Nanobody design against Mycobacterium tuberculosis MT2650

Target, the uncharacterized protein MT2650: MYPCERVGLSFTETAPYLFRNTVDLAITPEQLFEVLADPQAWPRWATVITKVTWTSPEPFGAGTTRIVEMRGGIVGDEEFISWEPFTRMAFRFNECSTRAVGAFAEDYRVQAIPGGCRLTWTMAQKLAGPARPALFVFRPLLNLALRRFLRNLRRYTDARFAAAQQS

Starting nanobody (VHH): QVQLVESGGGLVQPGGSLRLSCAASGRIFRFLRMNWVRQPPGKGLEWVSGIGSGGSSTTYADSVEGRFTIIRDNDKKMVYLQMTSLKTEDTAVYYCAKGSRSGDLRGLYYEGQGTQVTVSS

Co-folded model of the target and the binder:
Amino acid sequence: MYPCERVGLSFTETAPYLFRNTVDLAITPEQLFEVLADPQAWPRWATVITKVTWTSPEPFGAGTTRIVEMRGGIVGDEEFISWEPFTRMAFRFNECSTRAVGAFAEDYRVQAIPGGCRLTWTMAQKLAGPARPALFVFRPLLNLALRRFLRNLRRYTDARFAAAQQS
Amino acid sequence: QVQLVESGGGLVQPGGSLRLSCAASGRIFRFLRMNWVRQPPGKGLEWVSGIGSGGSSTTYADSVEGRFTIIRDNDKKMVYLQMTSLKTEDTAVYYCAKGSRSGDLRGLYYEGQGTQVTVSS
Repeated sequence: MYPCERVGLSFTETAPYLFRNTVDLAITPEQLFEVLADPQAWPRWATVITKVTWTSPEPFGAGTTRIVEMRGGIVGDEEFISWEPFTRMAFRFNECSTRAVGAFAEDYRVQAIPGGCRLTWTMAQKLAGPARPALFVFRPLLNLALRRFLRNLRRYTDARFAAAQQS
Repeated sequence: QVQLVESGGGLVQPGGSLRLSCAASGRIFRFLRMNWVRQPPGKGLEWVSGIGSGGSSTTYADSVEGRFTIIRDNDKKMVYLQMTSLKTEDTAVYYCAKGSRSGDLRGLYYEGQGTQVTVSS
């Protein structure tokens, strides 16, 4: 694991690489936060993720930490910089298993809408090392993967909460 | 979840040496930054030393730099604090902590009982 720059919320607006995507969900903001707090849910929709392990106790808030293991042996040590039920959560990497990531943050903004909620997902990156030009060229492929993850989230939440209504 | 158990404390004379051990559990130990913190008698916690998950990114408080060495063994899930040139000011309960320090110990998590180190003539 290698140290990352310890960025704040402003990095989600000023980072060299920003990916912002939106999905409308047929669940409430409260139900979405239940999903975001569930370590077993993350691999079901963000399928690059293989396991999420919370490493600090509840209640969750700014300073809460977790380990996120991803395909290819990539690992992130994440610290929450915002946890605002049920409107926002954001986190940064404190450490990453690859030197290609100099800084990393994600910002999840949740807005109630008629019939459910709208999630705006921002992924912010600062790349490091000699592979930066190549990684820049592949940005459109990354954004396509992020859009697929949001479609997965919609499918997952539709199934999870439709079944829960009847029990 | 990672559980932490400290050992190796004791009574030593000033100038003496002691090696503290921290036994960890859980599969994610090798991904975690690890630290030693201490609580002197009648005082609050203070950070002593930290080590990155790979074992090469070591940091020390000014008061212990040059005298203490932090080491980890990811295969055995162990963290060590090798203490030399001990002073009476080093008397404290020592705790093993996971996480990355942010300012006033924010981001450090410990759960063990600690190990008592007493430096006395």

The site comprised target strands and loops spanning Lys51 to Glu69, together with Val75, Asp77, Glu79, Glu95 and the N-terminal Met1, Pro3 and Arg6. Every structure and binding outcome here was computed from a model, and none was measured. Numbering is sequential along each chain and follows no antibody scheme. Below, residues belong to the binder unless marked as the target's.

1. Arg27Tyr + Ser100Tyr + Ser102Trp added aromatic rings to the starting nanobody, which had no reliable placement on the target. Carrying these swaps, the binder was predicted to fare just as poorly. It still found no settled position, and the swaps were dropped.

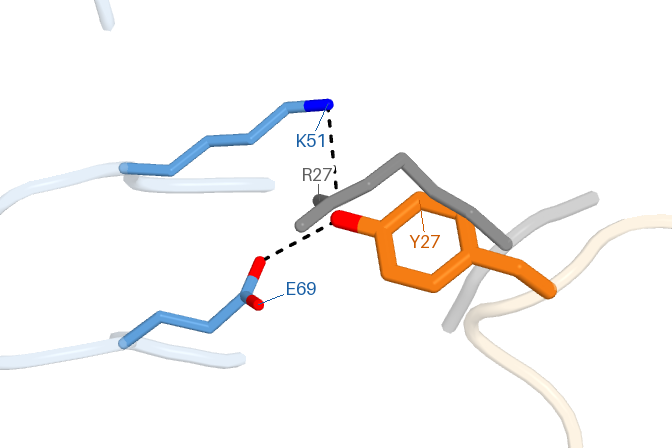
Arg27Tyr is shown near target Lys51 and Glu69, with the old side chain gray, the new one orange and target residues blue. Here and below, any dashes link polar atoms that lie close in one sampled model; the text follows the consensus of the predictions, so the two can differ.

2. Gly52Ser + Gly54Ser + Ser56Ala altered CDR2 of the same unplaced starting nanobody. According to the prediction, the swaps made the binder better at holding the target, and this became the best design so far. None of the new residues made a consistent contact, so contacts did not explain the gain. Replacing glycines may have stiffened the loop.

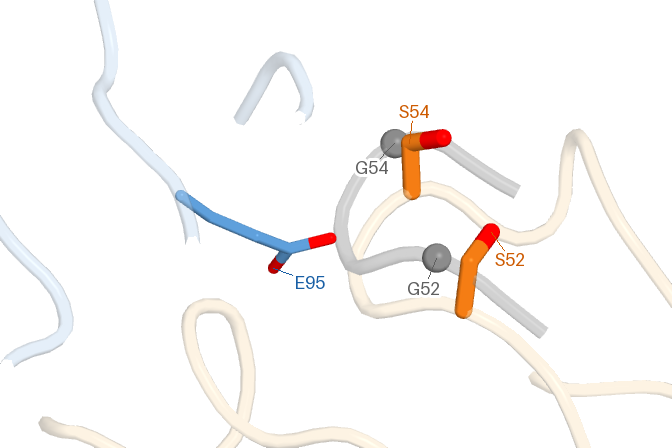
Gly52Ser and Gly54Ser are shown with target Glu95.

3. Gly107Phe replaced a CDR3 glycine that had no lasting contact. The predicted call was slightly better, and the swap was kept. Phe107 lay against target Ala62, Gly63 and Thr64 and made a backbone hydrogen bond to target Ser56. Those small residues probably left room for a flat ring. Ser53 gained a hydrogen bond to target Glu95, while Phe31 lost contact with target Ile67 and Glu69, perhaps limiting the benefit.

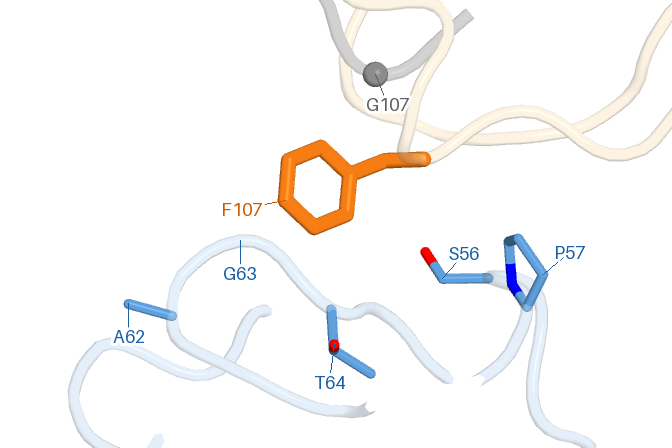
Gly107Phe is shown with target Ser56, Pro57, Ala62, Gly63 and Thr64.

4. Ser57Thr added a methyl group to a residue with no regular target partner. Relative to the best design so far, predicted binding was essentially unchanged, and the swap was dropped. Thr57 found no partner either. Arg33 gained a salt bridge to target Asp77, and Phe107 lost contact with target Ala62.

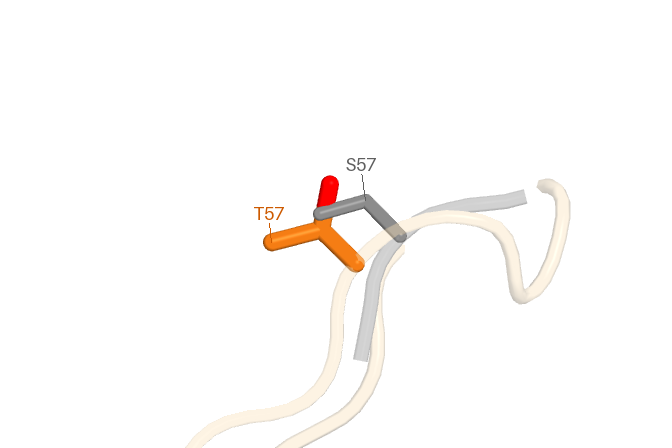
Ser57Thr is shown with no target residue close enough to draw.

5. Phe31Met + Ser53Tyr + Tyr109Gly changed all three CDRs. Phe31 had touched target Met1 and Val75, Ser53 target Met1 and Glu95, and Tyr109 target Thr55, Ser56 and Pro57. The binder was predicted to be far worse at holding the target, and the swaps were discarded. It had no dependable placement. Losing either ring or crowding position 53 could have been responsible.

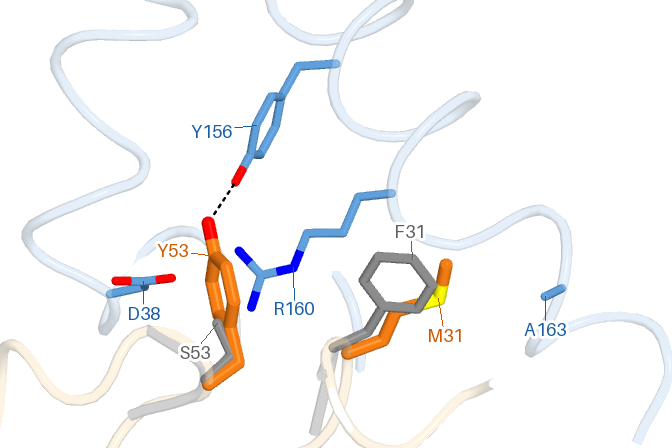
Phe31Met and Ser53Tyr are shown with target Asp38, Tyr156, Arg160 and Ala163, the old binder laid onto the new pose.

6. Arg101Ser shortened a residue that had formed a salt bridge with target Glu79. The computed call was far better, and the swap was kept. Ser101 hydrogen-bonded to the same glutamate, Phe31 regained target Ile67, and Phe107 reached target Gly61. The smaller side chain probably let the binder sit closer, outweighing the lost charge pair.

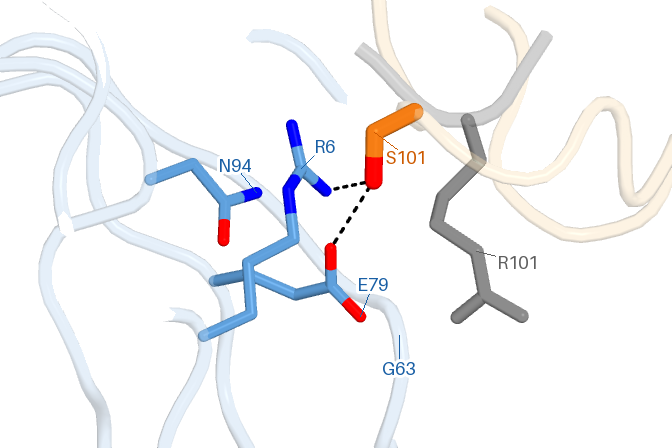
Arg101Ser is shown with target Arg6, Gly63, Glu79 and Asn94.

7. Ile28Leu + Ser53Gly + Ser101Arg replaced residues that had touched, respectively, target Thr53, target Met1 and Glu95, and target Glu79. Carrying them, the binder was severely impaired in predicted binding and lost its defined position, so they were dropped. Given design 6, the returning arginine was the likeliest cause, though it was not isolated here.

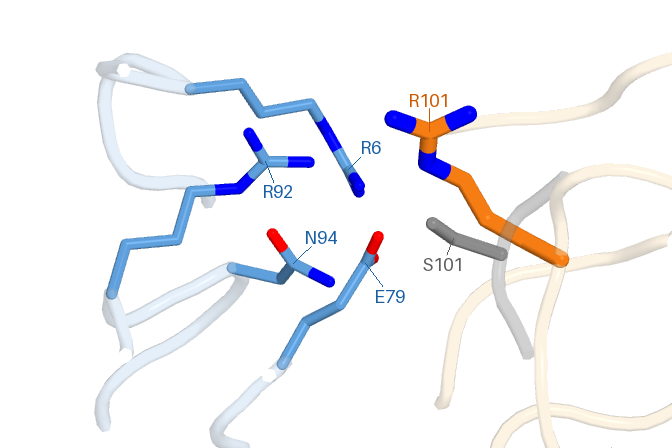
Ser101Arg is shown with target Arg6, Glu79, Arg92 and Asn94.

8. Phe107Asp exchanged the ring covering target Gly61 to Thr64 for a short acid. According to the prediction, it made the binder far worse at holding the target, and Phe107 stayed. No reliable complex emerged. Aspartate is costly to remove from water, which may explain why it failed where even glycine had been tolerated.

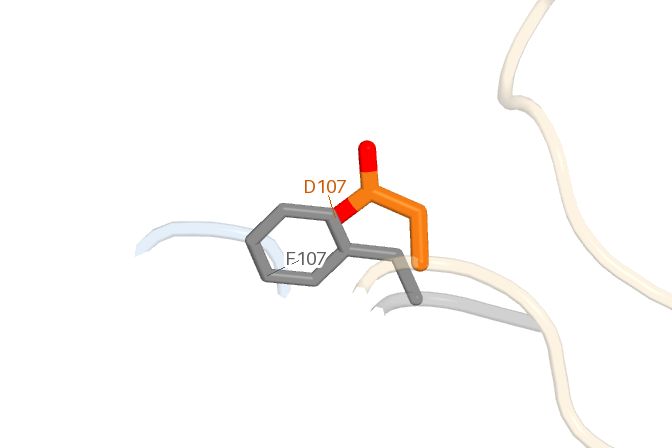
Phe107Asp is shown with the old binder laid onto the new pose and no target residue close enough to draw.

9. Arg33Asp reversed a positive charge that had sat near another, target Arg6. The predicted call was far worse, and the swap was dropped. The binder could no longer be placed with confidence. Although an acid might pair with that arginine, nearby target Asp77 and Glu95 may have repelled it.

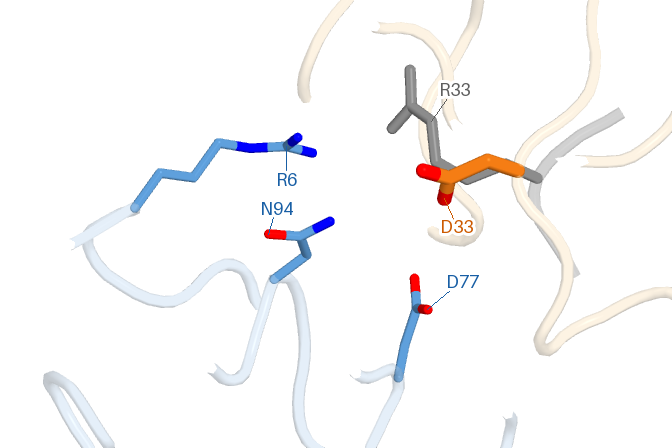
Arg33Asp is shown with target Arg6, Asp77 and Asn94.

10. Phe31Ser + Arg33Tyr + Lys98Gln replaced the ring on target Met1, Ile67 and Val75, the charge near target Arg6, and a lysine grazing target Thr55. Relative to the best design so far, modelled binding was impaired, and the swaps were dropped. Tyr33 hydrogen-bonded to target Arg6 and leaned on target Glu95, while Gln98 still grazed target Thr55. Ser31 kept only target Met1, so lost hydrophobic packing was a plausible cause.

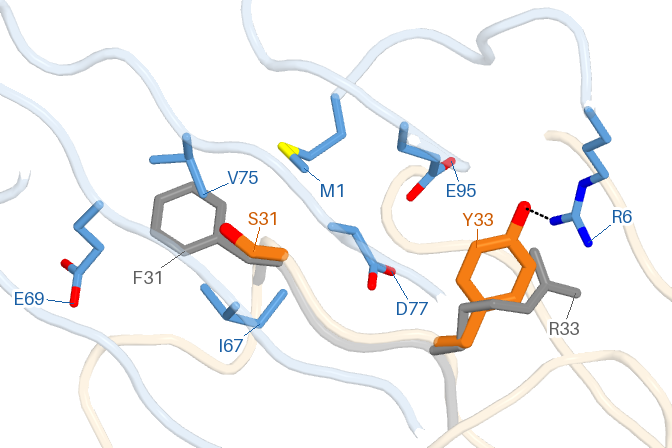
Phe31Ser and Arg33Tyr are shown with target Met1, Arg6, Ile67, Val75 and Glu95.

11. Leu32Ile + Ser53Gly + Ser57Thr came next. Leu32 had rested on target Thr55 and Ile67, Ser53 had touched target Met1 and hydrogen-bonded to target Glu95, and Ser57 had lacked a steady partner. The binder was predicted to hold the target better, and all three swaps were kept. Ile32 retained leucine's contacts, Gly53 brushed target Glu95, and Thr57 brushed target Arg6. Ser52 and Ser54 now hydrogen-bonded to target Glu95, the latter through a backbone bond, and Ser54 met target Met1. Glycine may have let CDR2 settle around the glutamate, though it was not tested alone.

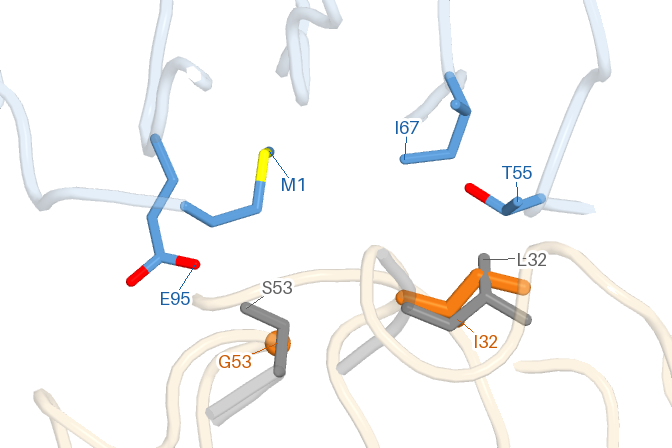
Leu32Ile and Ser53Gly are shown with target Met1, Thr55, Ile67 and Glu95.

12. Arg33Ala removed the positive charge beside target Arg6. The computed call was slightly better, and the swap was kept. Ala33 made no consistent contact. Ser100 gained a hydrogen bond to target Glu79, while Ser101 lost its bonds to target Arg6 and Glu79. Alanine probably eased repulsion without adding an acid to an already acidic neighborhood.

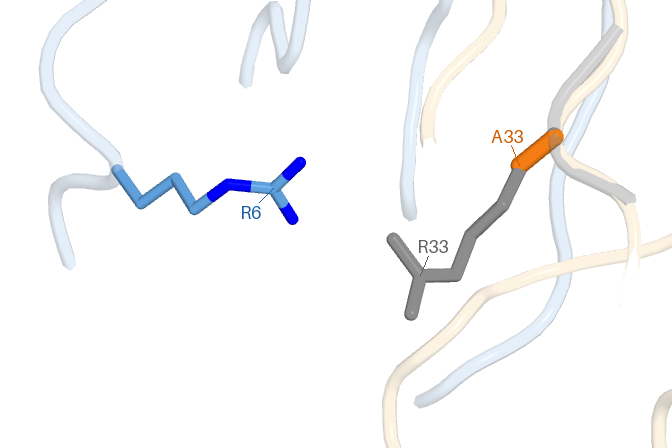
Arg33Ala is shown with target Arg6.

13. Phe31Met, alone this time, replaced the ring against target Met1, Ile67 and Val75. Carrying it, the binder was about unchanged in predicted binding, and Phe31 stayed. Met31 touched the same residues, suggesting that hydrophobic bulk mattered more than aromaticity and that the other swaps drove the loss in design 5.

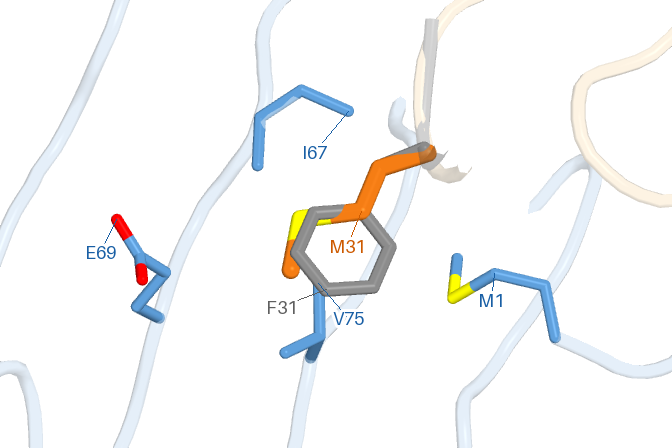
Phe31Met is shown with target Met1, Ile67, Glu69 and Val75.

14. Gly99Gln added a side chain where glycine had lightly touched target Thr55 and Thr65. According to the prediction, it made the binder far worse at holding the target, and it was dropped. The model gave no settled arrangement. Glutamine may have lacked room, or CDR3 may have needed a backbone shape that favors glycine.

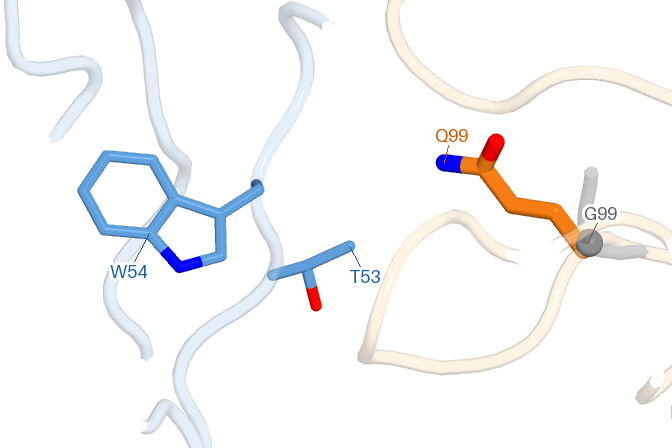
Gly99Gln is shown with target Thr53 and Trp54, the old binder laid onto the new pose.

15. Ile32Leu restored the original residue at the contact with target Thr55 and Ile67. The predicted call was no real difference, and Ile32 stayed. Leucine met the same partners, suggesting that the gain in design 11 came from position 53, position 57 or both.

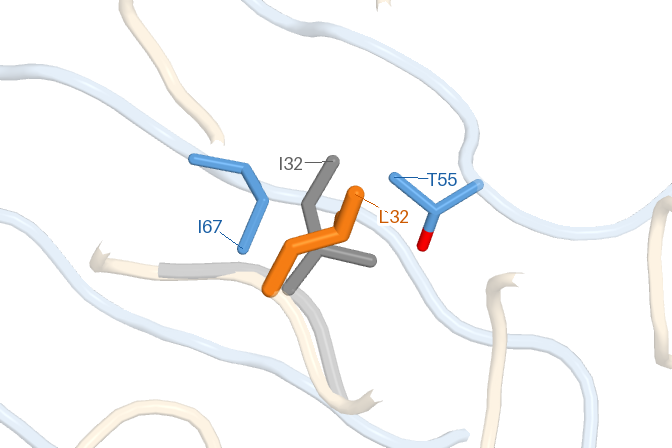
Ile32Leu is shown with target Thr55 and Ile67.

16. Phe31Trp + Gly53Lys + Ser102Tyr enlarged three residues. Phe31 had covered target Met1, Ile67 and Val75, Gly53 had skimmed target Glu95, and Ser102 had made no regular contact. With these swaps, modelled binding was severely impaired, and they were discarded. The binder lost its clear placement, possibly through crowding at position 31 or 53, but no single swap could be blamed.

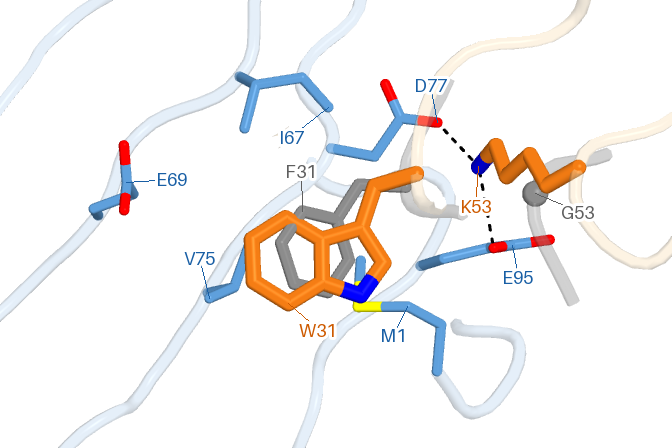
Phe31Trp and Gly53Lys are shown with target Met1, Ile67, Val75, Asp77 and Glu95.

17. Ala56Met lengthened a side chain resting on target Pro3. The binder was predicted to be no better or worse at holding the target, and Ala56 stayed. Met56 touched the same proline, so its extra length apparently added little.

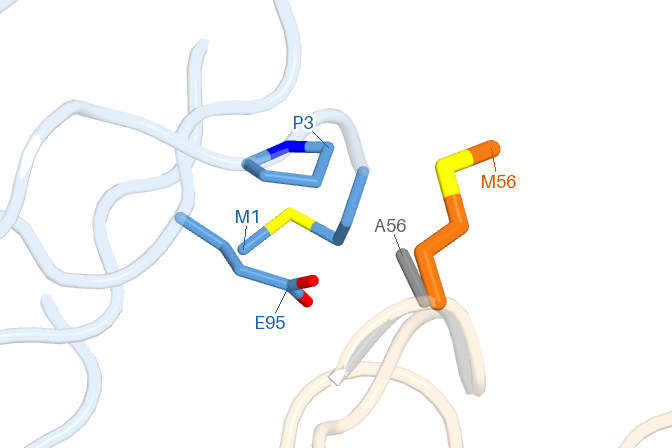
Ala56Met is shown with target Met1, Pro3 and Glu95.

Design 12 was the overall best, with a confidently modelled interface and far better predicted binding than the start. It carried Leu32Ile + Arg33Ala + Gly52Ser + Ser53Gly + Gly54Ser + Ser56Ala + Ser57Thr + Arg101Ser + Gly107Phe.

Final sequence: QVQLVESGGGLVQPGGSLRLSCAASGRIFRFIAMNWVRQPPGKGLEWVSGISGSGATTTYADSVEGRFTIIRDNDKKMVYLQMTSLKTEDTAVYYCAKGSSSGDLRFLYYEGQGTQVTVSS

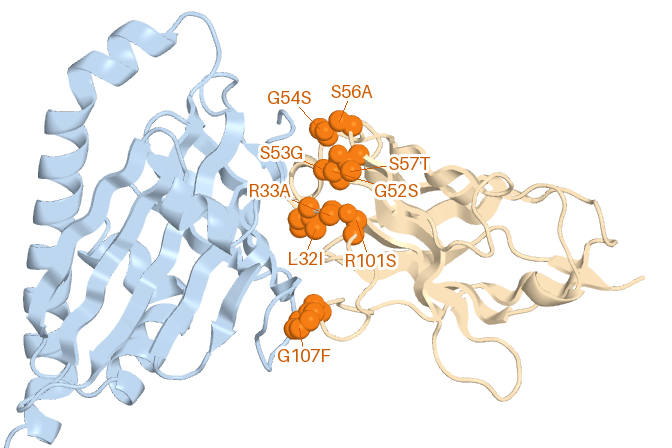
The whole final complex is shown with the target pale blue, the binder pale orange and side chains that differ from the start as orange spheres.

The predictions favored a binder with hydrophobic side chains at 28, 31 and 32 over target Met1, Thr53, Thr55, Ile67 and Val75. Phenylalanine or methionine served at 31, and isoleucine or leucine at 32. Aromatic Phe107 covered target Gly61 to Thr64, while Tyr109 lay along target Thr55 to Pro57. Small polar residues met the acids: Ser52 and Ser54, flanking Gly53, bonded to target Glu95, and Ser100 to target Glu79. Arg27 formed a salt bridge with target Glu69 despite nearby target Lys51, though its value was never isolated.

The predictions also favored small, neutral residues at 33 and 101 and glycine at 99. They disfavored aspartate at 33 or 107, arginine at 101 and, on the evidence of combined swaps only, a small polar residue at 31 or a bulky one at 53.